A nanobody against a STAS/SEC14 domain protein

Our target was a STAS/SEC14 domain-containing protein from a Verrucomicrobiota bacterium. The site on it was a largely helical surface, rich in aromatic and small nonpolar residues, bordered by loops and a short stretch of strand. The binder was a nanobody of 121 residues. Every structure here was modeled, and every effect on binding is a computed estimate that no experiment has tested.

The target sequence: MSAILEQHPDRLLLLRLAGELKKSEFDAVQAEFVQKIAGSGPVKLLVLLENFTGWERSEAWGDTDFFFEHRNDFLKIAVVGNPSWGAQVLAFTGAGLRKGPVQMFPETGEAEARAWLAE

The starting nanobody: QVQLVESGGGLVQPGGSLRLSCAASGITYDFYVMGWYRQAPGKQRELVARSSIGNMKTYADSVKGRFTISRDNDKSTVYLQMNSLKPEDTAVYYCNIILYSSIDFGTEDSWGQGTQVTVSS

Structure prediction before any mutation:
Amino acid sequence: MSAILEQHPDRLLLLRLAGELKKSEFDAVQAEFVQKIAGSGPVKLLVLLENFTGWERSEAWGDTDFFFEHRNDFLKIAVVGNPSWGAQVLAFTGAGLRKGPVQMFPETGEAEARAWLAE
Amino acid sequence: QVQLVESGGGLVQPGGSLRLSCAASGITYDFYVMGWYRQAPGKQRELVARSSIGNMKTYADSVKGRFTISRDNDKSTVYLQMNSLKPEDTAVYYCNIILYSSIDFGTEDSWGQGTQVTVSS
């Protein structure tokens, strides 16, 4: 699966993105978020990029606005992965448009990302 | 520095159409997002439409179905086609760009000077 959502203690939500992110699998993550998490207060998001190769080429992405619709549900977003994807993932998550910060960490920086989220 | 040049504003009757253009120059970053915001007198600036990575688009609910954002990446230009205009659409429309650094993962934003759209009844 290219996208897996995990709920963790202390208002932490973990999103694992692997390989090529497929629109259908991201839509399933959105549905899970809405069903289980939305409306229960803001969360901290940890995004893990695991051999990430980008987004599926699909015109259906044109109607994807998940991060904008839920822009106030995320206190902080940390992204851990290959730095070469950083700018694109920051754009995807709406950095600069959201109230809460988005920060990129290198592949070896998960511990630092978790510490930053706890601040 | 990034410069944004807006055009296409003006005065129209209700039900009319306008097309806004915003050309960006001086972009030195690999990735950027462009969009349109508007501000009516006495109100806060609000998002109208945004064109993002992967041809992803976001619209304010008040303009869905009437406005269309499009982007010409070769010209670093974003367009806003505004159809079925209403008096409530009267505002200064601002072009915005957000630049994403692949070096330090910082963001920069820049704003156009604004273009007036007036829908008079």

Residues are numbered sequentially along each chain, not by an antibody scheme. At the outset, the nanobody's CDR2 lay against target W55, W61, F68 and F92, while its CDR3 ran along the target helix around A87 and L90 and reached the loop at A95 and L97. A script chose the mutations, and each round was built on and compared with the working design, the best one so far.

Round 1. The mutation S102N, in CDR3, was predicted to strengthen binding. The serine had only grazed target A87. Asparagine rested against target S84 and hydrogen-bonded to the backbone of S84, G86 and A87, and the binder's F31 also picked up target A91. Backbone groups near the start of a helix often lack partners, and the longer amide side chain probably reached them where serine could not. N102 entered the working design.

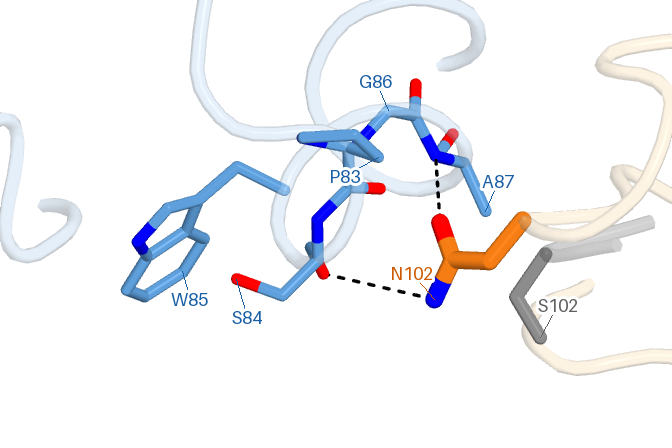
S102N beside target residues P83 to A87, with the old side chain in gray, the new one in orange and the target's residues in blue. The close-ups each come from a single predicted structure, whose polar contacts are dashed; the text follows the consensus of the predictions, so the two can differ.

Round 2. With Y100L, also in CDR3, predicted affinity was far lower. The tyrosine had lain across target A87, L90, A91 and A95 and made a hydrogen bond to the backbone of A95. The leucine variant could not be placed reliably on the target, so we had no new contacts to read. Leucine is hydrophobic too, but it lacks the broad ring and the hydroxyl, and either loss could have mattered. We kept the tyrosine.

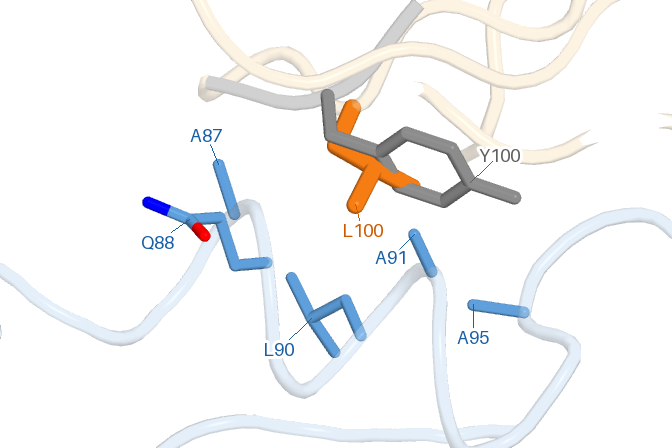
Y100L overlaid on the earlier design's pose, near target A87, L90, A91 and A95.

Round 3. Y100K was expected to hurt badly, and this variant had no dependable binding geometry either. Lysine has length and can donate hydrogen bonds, but it is flexible and charged, probably a poor match for the alanines and leucine that the tyrosine had covered. The working design was unchanged.

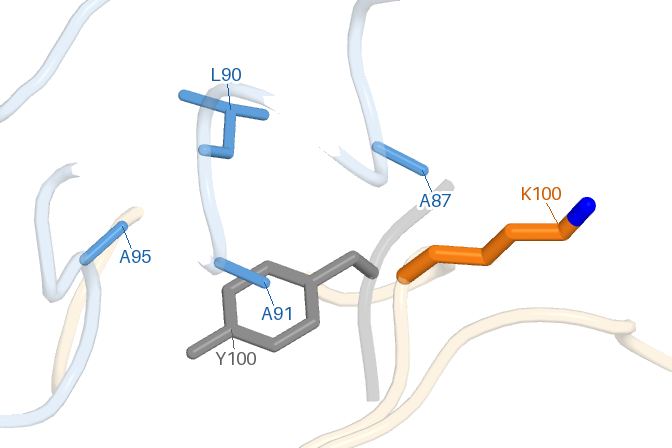
Y100K superimposed on the earlier pose, with target A87, L90, A91 and A95.

Round 4. Three mutations came together, I53S and K57L in CDR2 and Y100N in CDR3, and the result was expected to be a much weaker binder. Binder I53 had nestled against target W55, Q88 and F92, whereas the K57 side chain had only skimmed G62 and T64. The modeling settled on no trustworthy complex. Replacing the tyrosine was an obvious suspect, but a small polar serine among aromatic rings could also have been costly, and we could not divide the blame. None was kept.

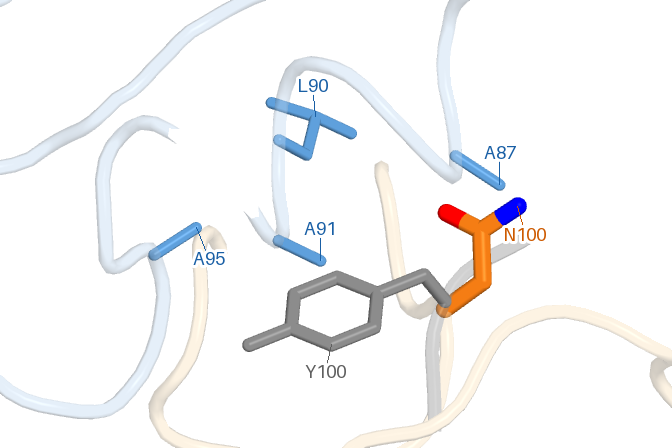
Y100N set onto the earlier design's pose, facing target A87, L90, A91 and A95.

Round 5. Predicted affinity was higher for the combination of G54L and T58H in CDR2 with D109S in CDR3. Glycine 54 had hardly met target W61, but leucine sat against W55, W61 and F92, the kind of aromatic cluster that suits a nonpolar side chain. At 58, histidine kept the threonine's contact with target F68, gave up D65 and added a hydrogen bond to T64. Position 109 had no lasting contact before or after. Elsewhere, binder K57 gained a backbone hydrogen bond to target T64, and the binder's F105 met the target's own F105. The new CDR2 contacts offered a plausible explanation, though no mutation was tested alone. All three were carried forward.

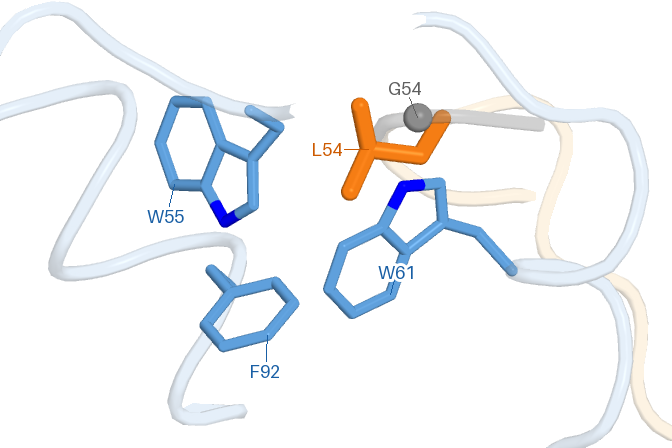
G54L among target W55, W61 and F92.

Round 6. S52N in CDR2, together with Y100D and F105A in CDR3, was predicted to weaken binding severely. Serine 52 had only brushed target A91, but the other two mutations each removed a ring from the interface: the tyrosine over the helix, and the phenylalanine that touched target P83, G86, M104 and F105. No credible pose emerged. Losing both rings while bringing a negative charge to a nonpolar patch was the likely trouble, and we discarded the set.

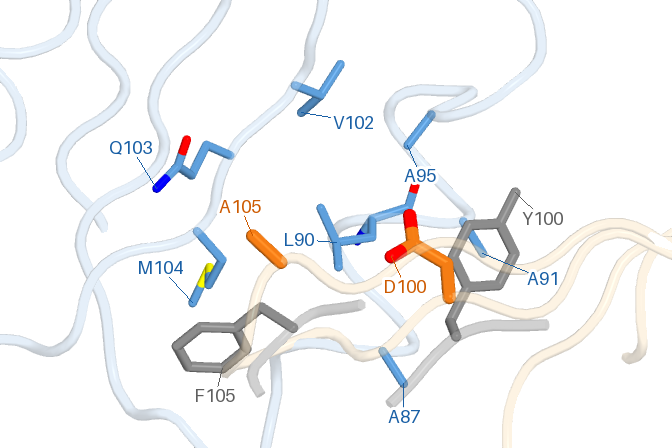
F105A and Y100D overlaid on the earlier pose, with target residues including A87, L90, A91, A95 and M104.

Round 7. The set S52G, L54Y and Y100N was expected to hurt greatly. Here a complex did form in the model, but the nanobody had shifted. Asparagine 100 touched only target A87 and L90, with no bond to A95. Tyrosine 54 kept target W55 and hydrogen-bonded to Q88 but left W61 and F92, and glycine 52 made no stable contact. Binder F31, M56 and N102 each lost a contact as well. Both nonpolar patches seemed less well covered, although the individual effects could not be separated. The working design stood.

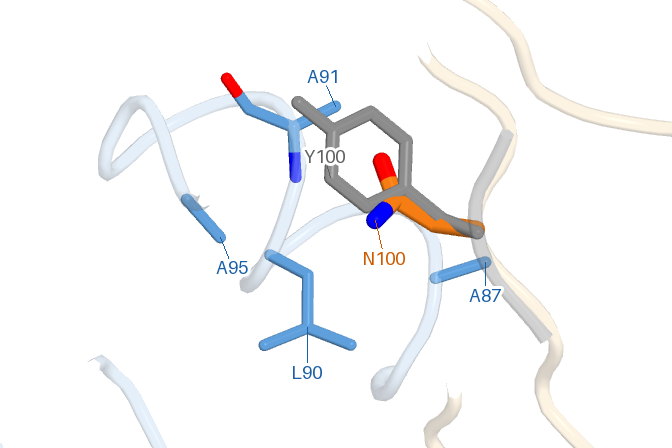
Y100N next to target A87, L90, A91 and A95.

Round 8. L54F on its own gave lower predicted affinity. Phenylalanine reached the same target residues as leucine, W55, W61 and F92, so the visible cost lay elsewhere: binder I53 lost target W55 and Q88, and binder F31 lost A91. The larger ring may have displaced its neighbors without gaining a new partner. Leucine stayed.

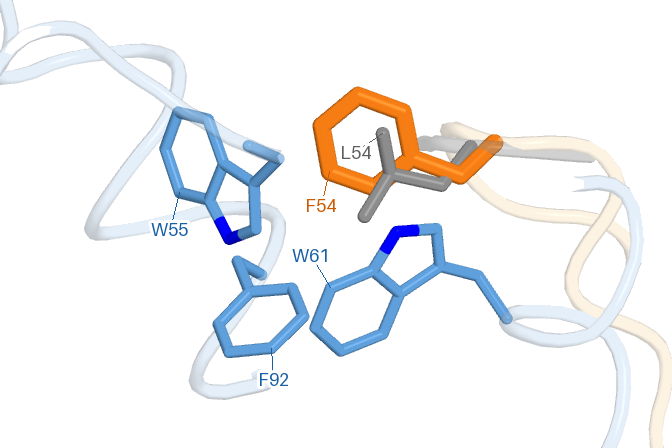
L54F with target W55, W61 and F92.

Round 9. The CDR3 mutation I98F was expected to make a weaker binder. Both side chains lay against G96 and L97 in the target loop, and the only contact lost was between the binder's F105 and the target's F105. Extra bulk might have nudged CDR3, but the contacts explained little here. We retained isoleucine.

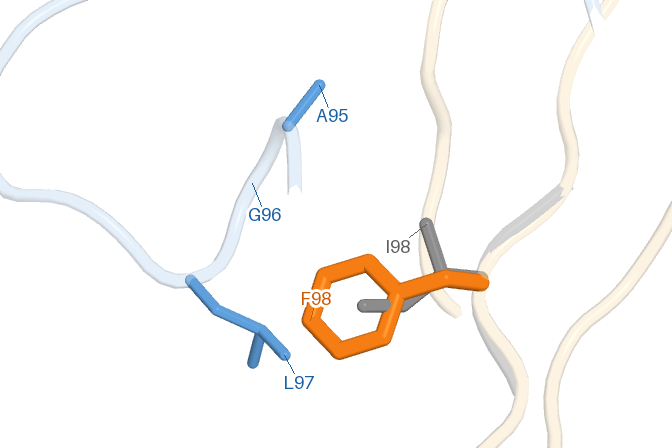
I98F by target A95, G96 and L97.

Round 10. Y100G was predicted to weaken binding drastically, and the model could not position the nanobody with any certainty. Glycine removed the whole side chain that had covered target A87, L90, A91 and A95, and it would also make the loop more flexible. With leucine and lysine having fared similarly, the position appeared to need something quite close to tyrosine, which we kept.

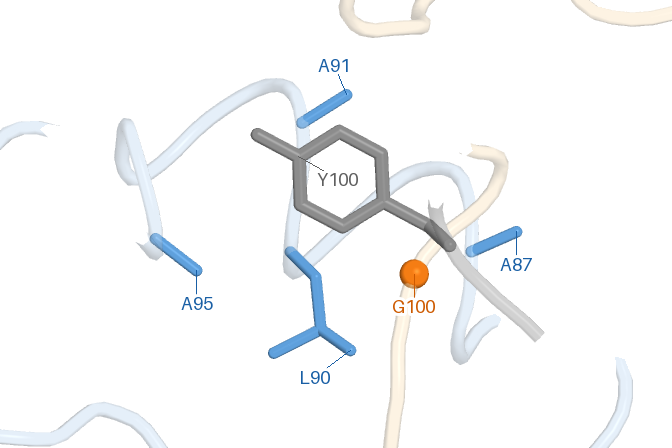
Y100G placed on the earlier design's pose, opposite target A87, L90, A91 and A95.

Round 11. For F105M, in CDR3, predicted affinity was lower. The phenylalanine had bridged P83 and G86 on the target helix and M104 and F105 on the target strand, whereas methionine held on to M104 alone. A thin, flexible chain apparently could not cover that span as a flat ring did. The mutation was dropped.

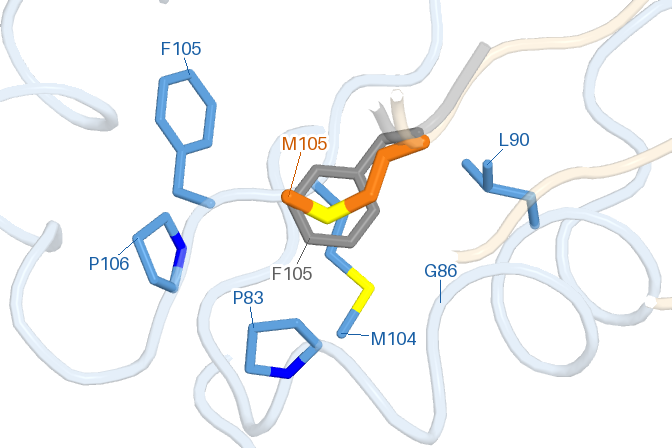
Binder F105M near target P83, G86, M104 and F105.

Round 12. G106R, in CDR3, was expected to help. Neither the glycine nor the arginine made a persistent contact with the target, so the interface gave no explanation. Replacing a glycine might have restrained the loop, or the added charge might have acted at a distance, but both ideas were conjecture. R106 joined the working design.

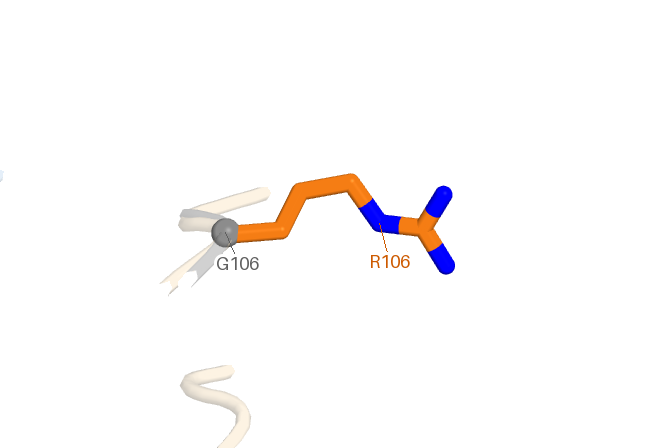
G106R, with no target residue close enough to be drawn.

Round 13. We then had F31D in CDR1, H58T in CDR2 and S101R in CDR3, a combination expected to be a weaker binder. Binder F31 had touched target A87, Q88 and A91, and aspartate kept only A87. Threonine 58 still met target F68, but it hydrogen-bonded to D65 in place of T64. Position 101 was peripheral with either residue. Binder I53 also lost target W55, M56 lost W61, and K57 lost its backbone bond to T64. Thinner packing in both CDR1 and CDR2 probably contributed, though no single mutation could be blamed. All three were set aside.

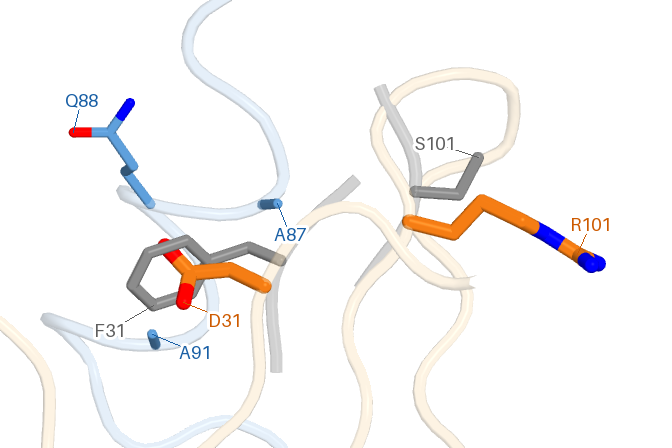
F31D and S101R with target A87, Q88 and A91.

Round 14. R50P in CDR2, with S101T and N102D in CDR3, left predicted affinity much lower. Proline 50 touched target F68, where arginine had lain against L97, and threonine 101 remained as marginal as serine. Aspartate 102 touched target A87 but made none of the asparagine's backbone hydrogen bonds. Binder F31 and I53 lost contacts too. Aspartate resembles asparagine in shape, yet its side chain is charged and cannot normally donate a hydrogen bond, which may have mattered. The proline could equally have distorted the base of CDR2. Nothing was carried forward.

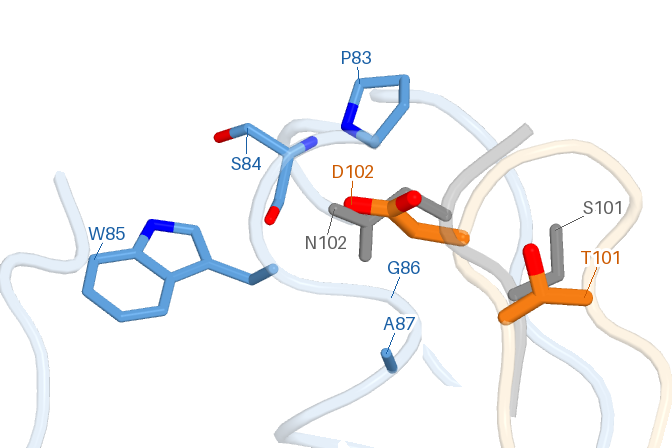
N102D and S101T alongside target P83 to A87.

Round 15. F105I was predicted to weaken binding sharply. Isoleucine touched target L90 and none of the phenylalanine's partners, P83, G86, M104 and F105. Binder N102 also lost its hydrogen bond to the backbone of target S84. The short, branched side chain seemed unable to reach across to the strand, and its effect appeared to spread along the loop. Phenylalanine remained.

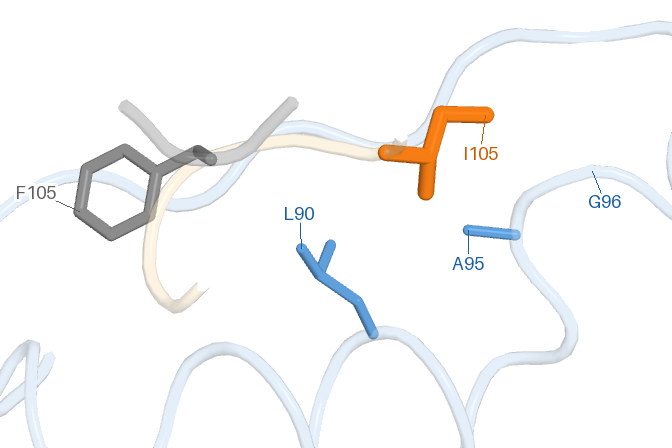
F105I with the old binder laid onto the new pose, near target L90, A95 and G96.

Round 16. L54W was expected to hurt. Tryptophan kept the contacts with target W55, W61 and F92, but binder I53 lost W55 and binder F31 lost Q88. This echoed the phenylalanine result and suggested that leucine already filled the available room, with larger rings crowding the neighboring isoleucine. We stayed with leucine.

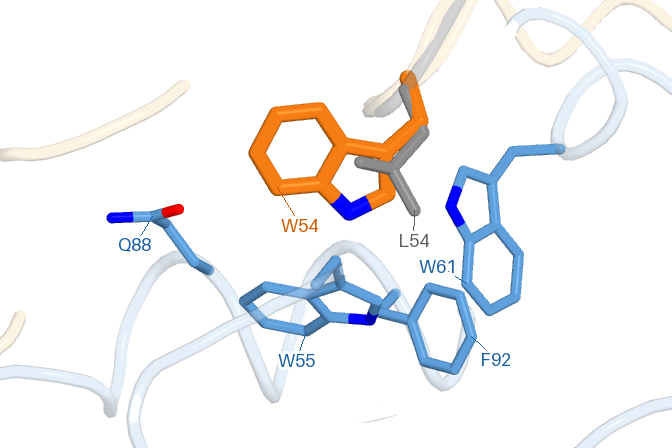
L54W amid target W55, W61, Q88 and F92.

Round 17. The F105H variant was expected to be a weaker binder. Histidine preserved the contacts with target P83, G86 and M104 and even added a hydrogen bond to the backbone of P83. However, it missed the target's F105, and binder F31 lost Q88. A smaller, more polar ring seemed to suit this nonpolar spot less well, and the extra bond evidently did not compensate. The working design was left alone.

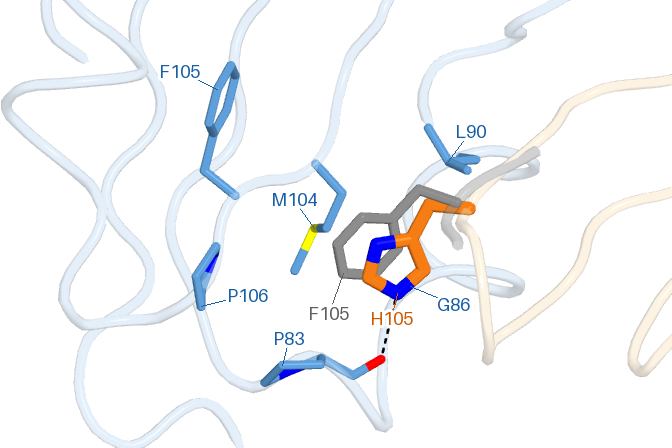
Binder F105H with target P83, G86, M104 and F105.

Round 18. Y100L, now made in the updated working design, again gave far lower predicted affinity. This time there was a pose to inspect. Leucine touched target A87 and A91 but lost L90, A95 and the backbone hydrogen bond. Farther away, binder L47 and H58 came off target F68, and M56 came off W61. That pattern suggested the tyrosine helped to seat the whole nanobody, and it was retained.

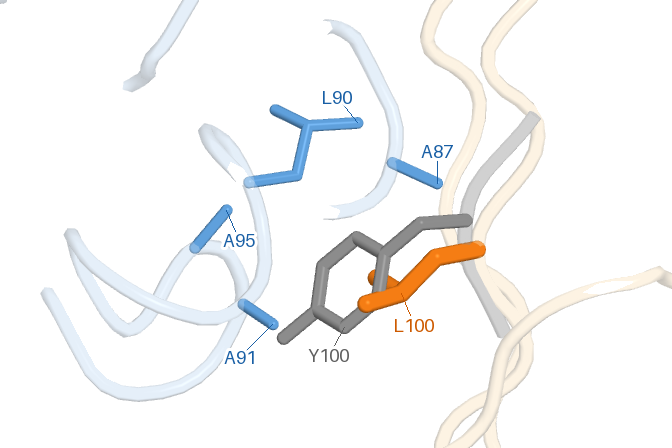
Y100L against target A87, L90, A91 and A95.

The best design overall was the one reached in round 12, carrying G54L, T58H, S102N, G106R and D109S. It was expected to be a far stronger binder than the starting nanobody, and its interface was modeled with confidence.

Its sequence: QVQLVESGGGLVQPGGSLRLSCAASGITYDFYVMGWYRQAPGKQRELVARSSILNMKHYADSVKGRFTISRDNDKSTVYLQMNSLKPEDTAVYYCNIILYSNIDFRTESSWGQGTQVTVSS

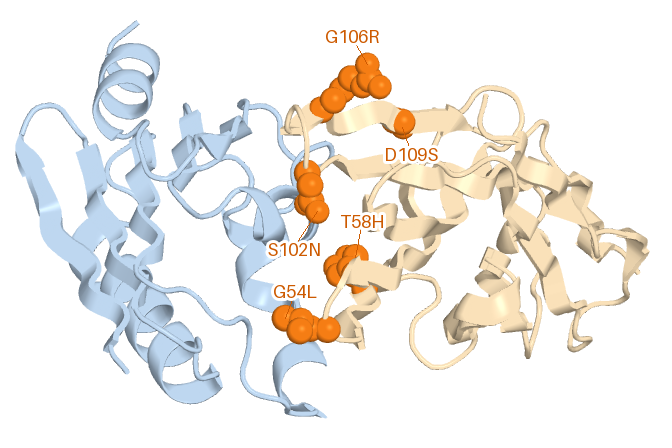
The whole final complex, with the target in pale blue, the binder in pale orange and the side chains that differ from the start as orange spheres.

So what did this target want from a binder? In CDR3, the predictions favored a tyrosine at 100, covering target A87, L90, A91 and A95 and bonding to the A95 backbone. They favored an asparagine at 102 for the backbone at the start of that helix, and a phenylalanine at 105 to span helix and strand. Isoleucine was preferred to phenylalanine at 98, and arginine to glycine at 106, the latter for no visible reason.

In CDR2, they favored a medium-sized aliphatic residue, leucine, at 54 against target W55, W61 and F92. Binder I53 and M56 shared that cluster, H58 engaged target T64 and F68, and F31 in CDR1 lay along the helix, though none of these was tested alone. The changes to avoid, by these predictions, were any of the tested replacements for Y100, a nonaromatic or more polar residue at 105, and large rings at 54. Acidic residues at 31 and 102 also looked unpromising, but they appeared only alongside other mutations.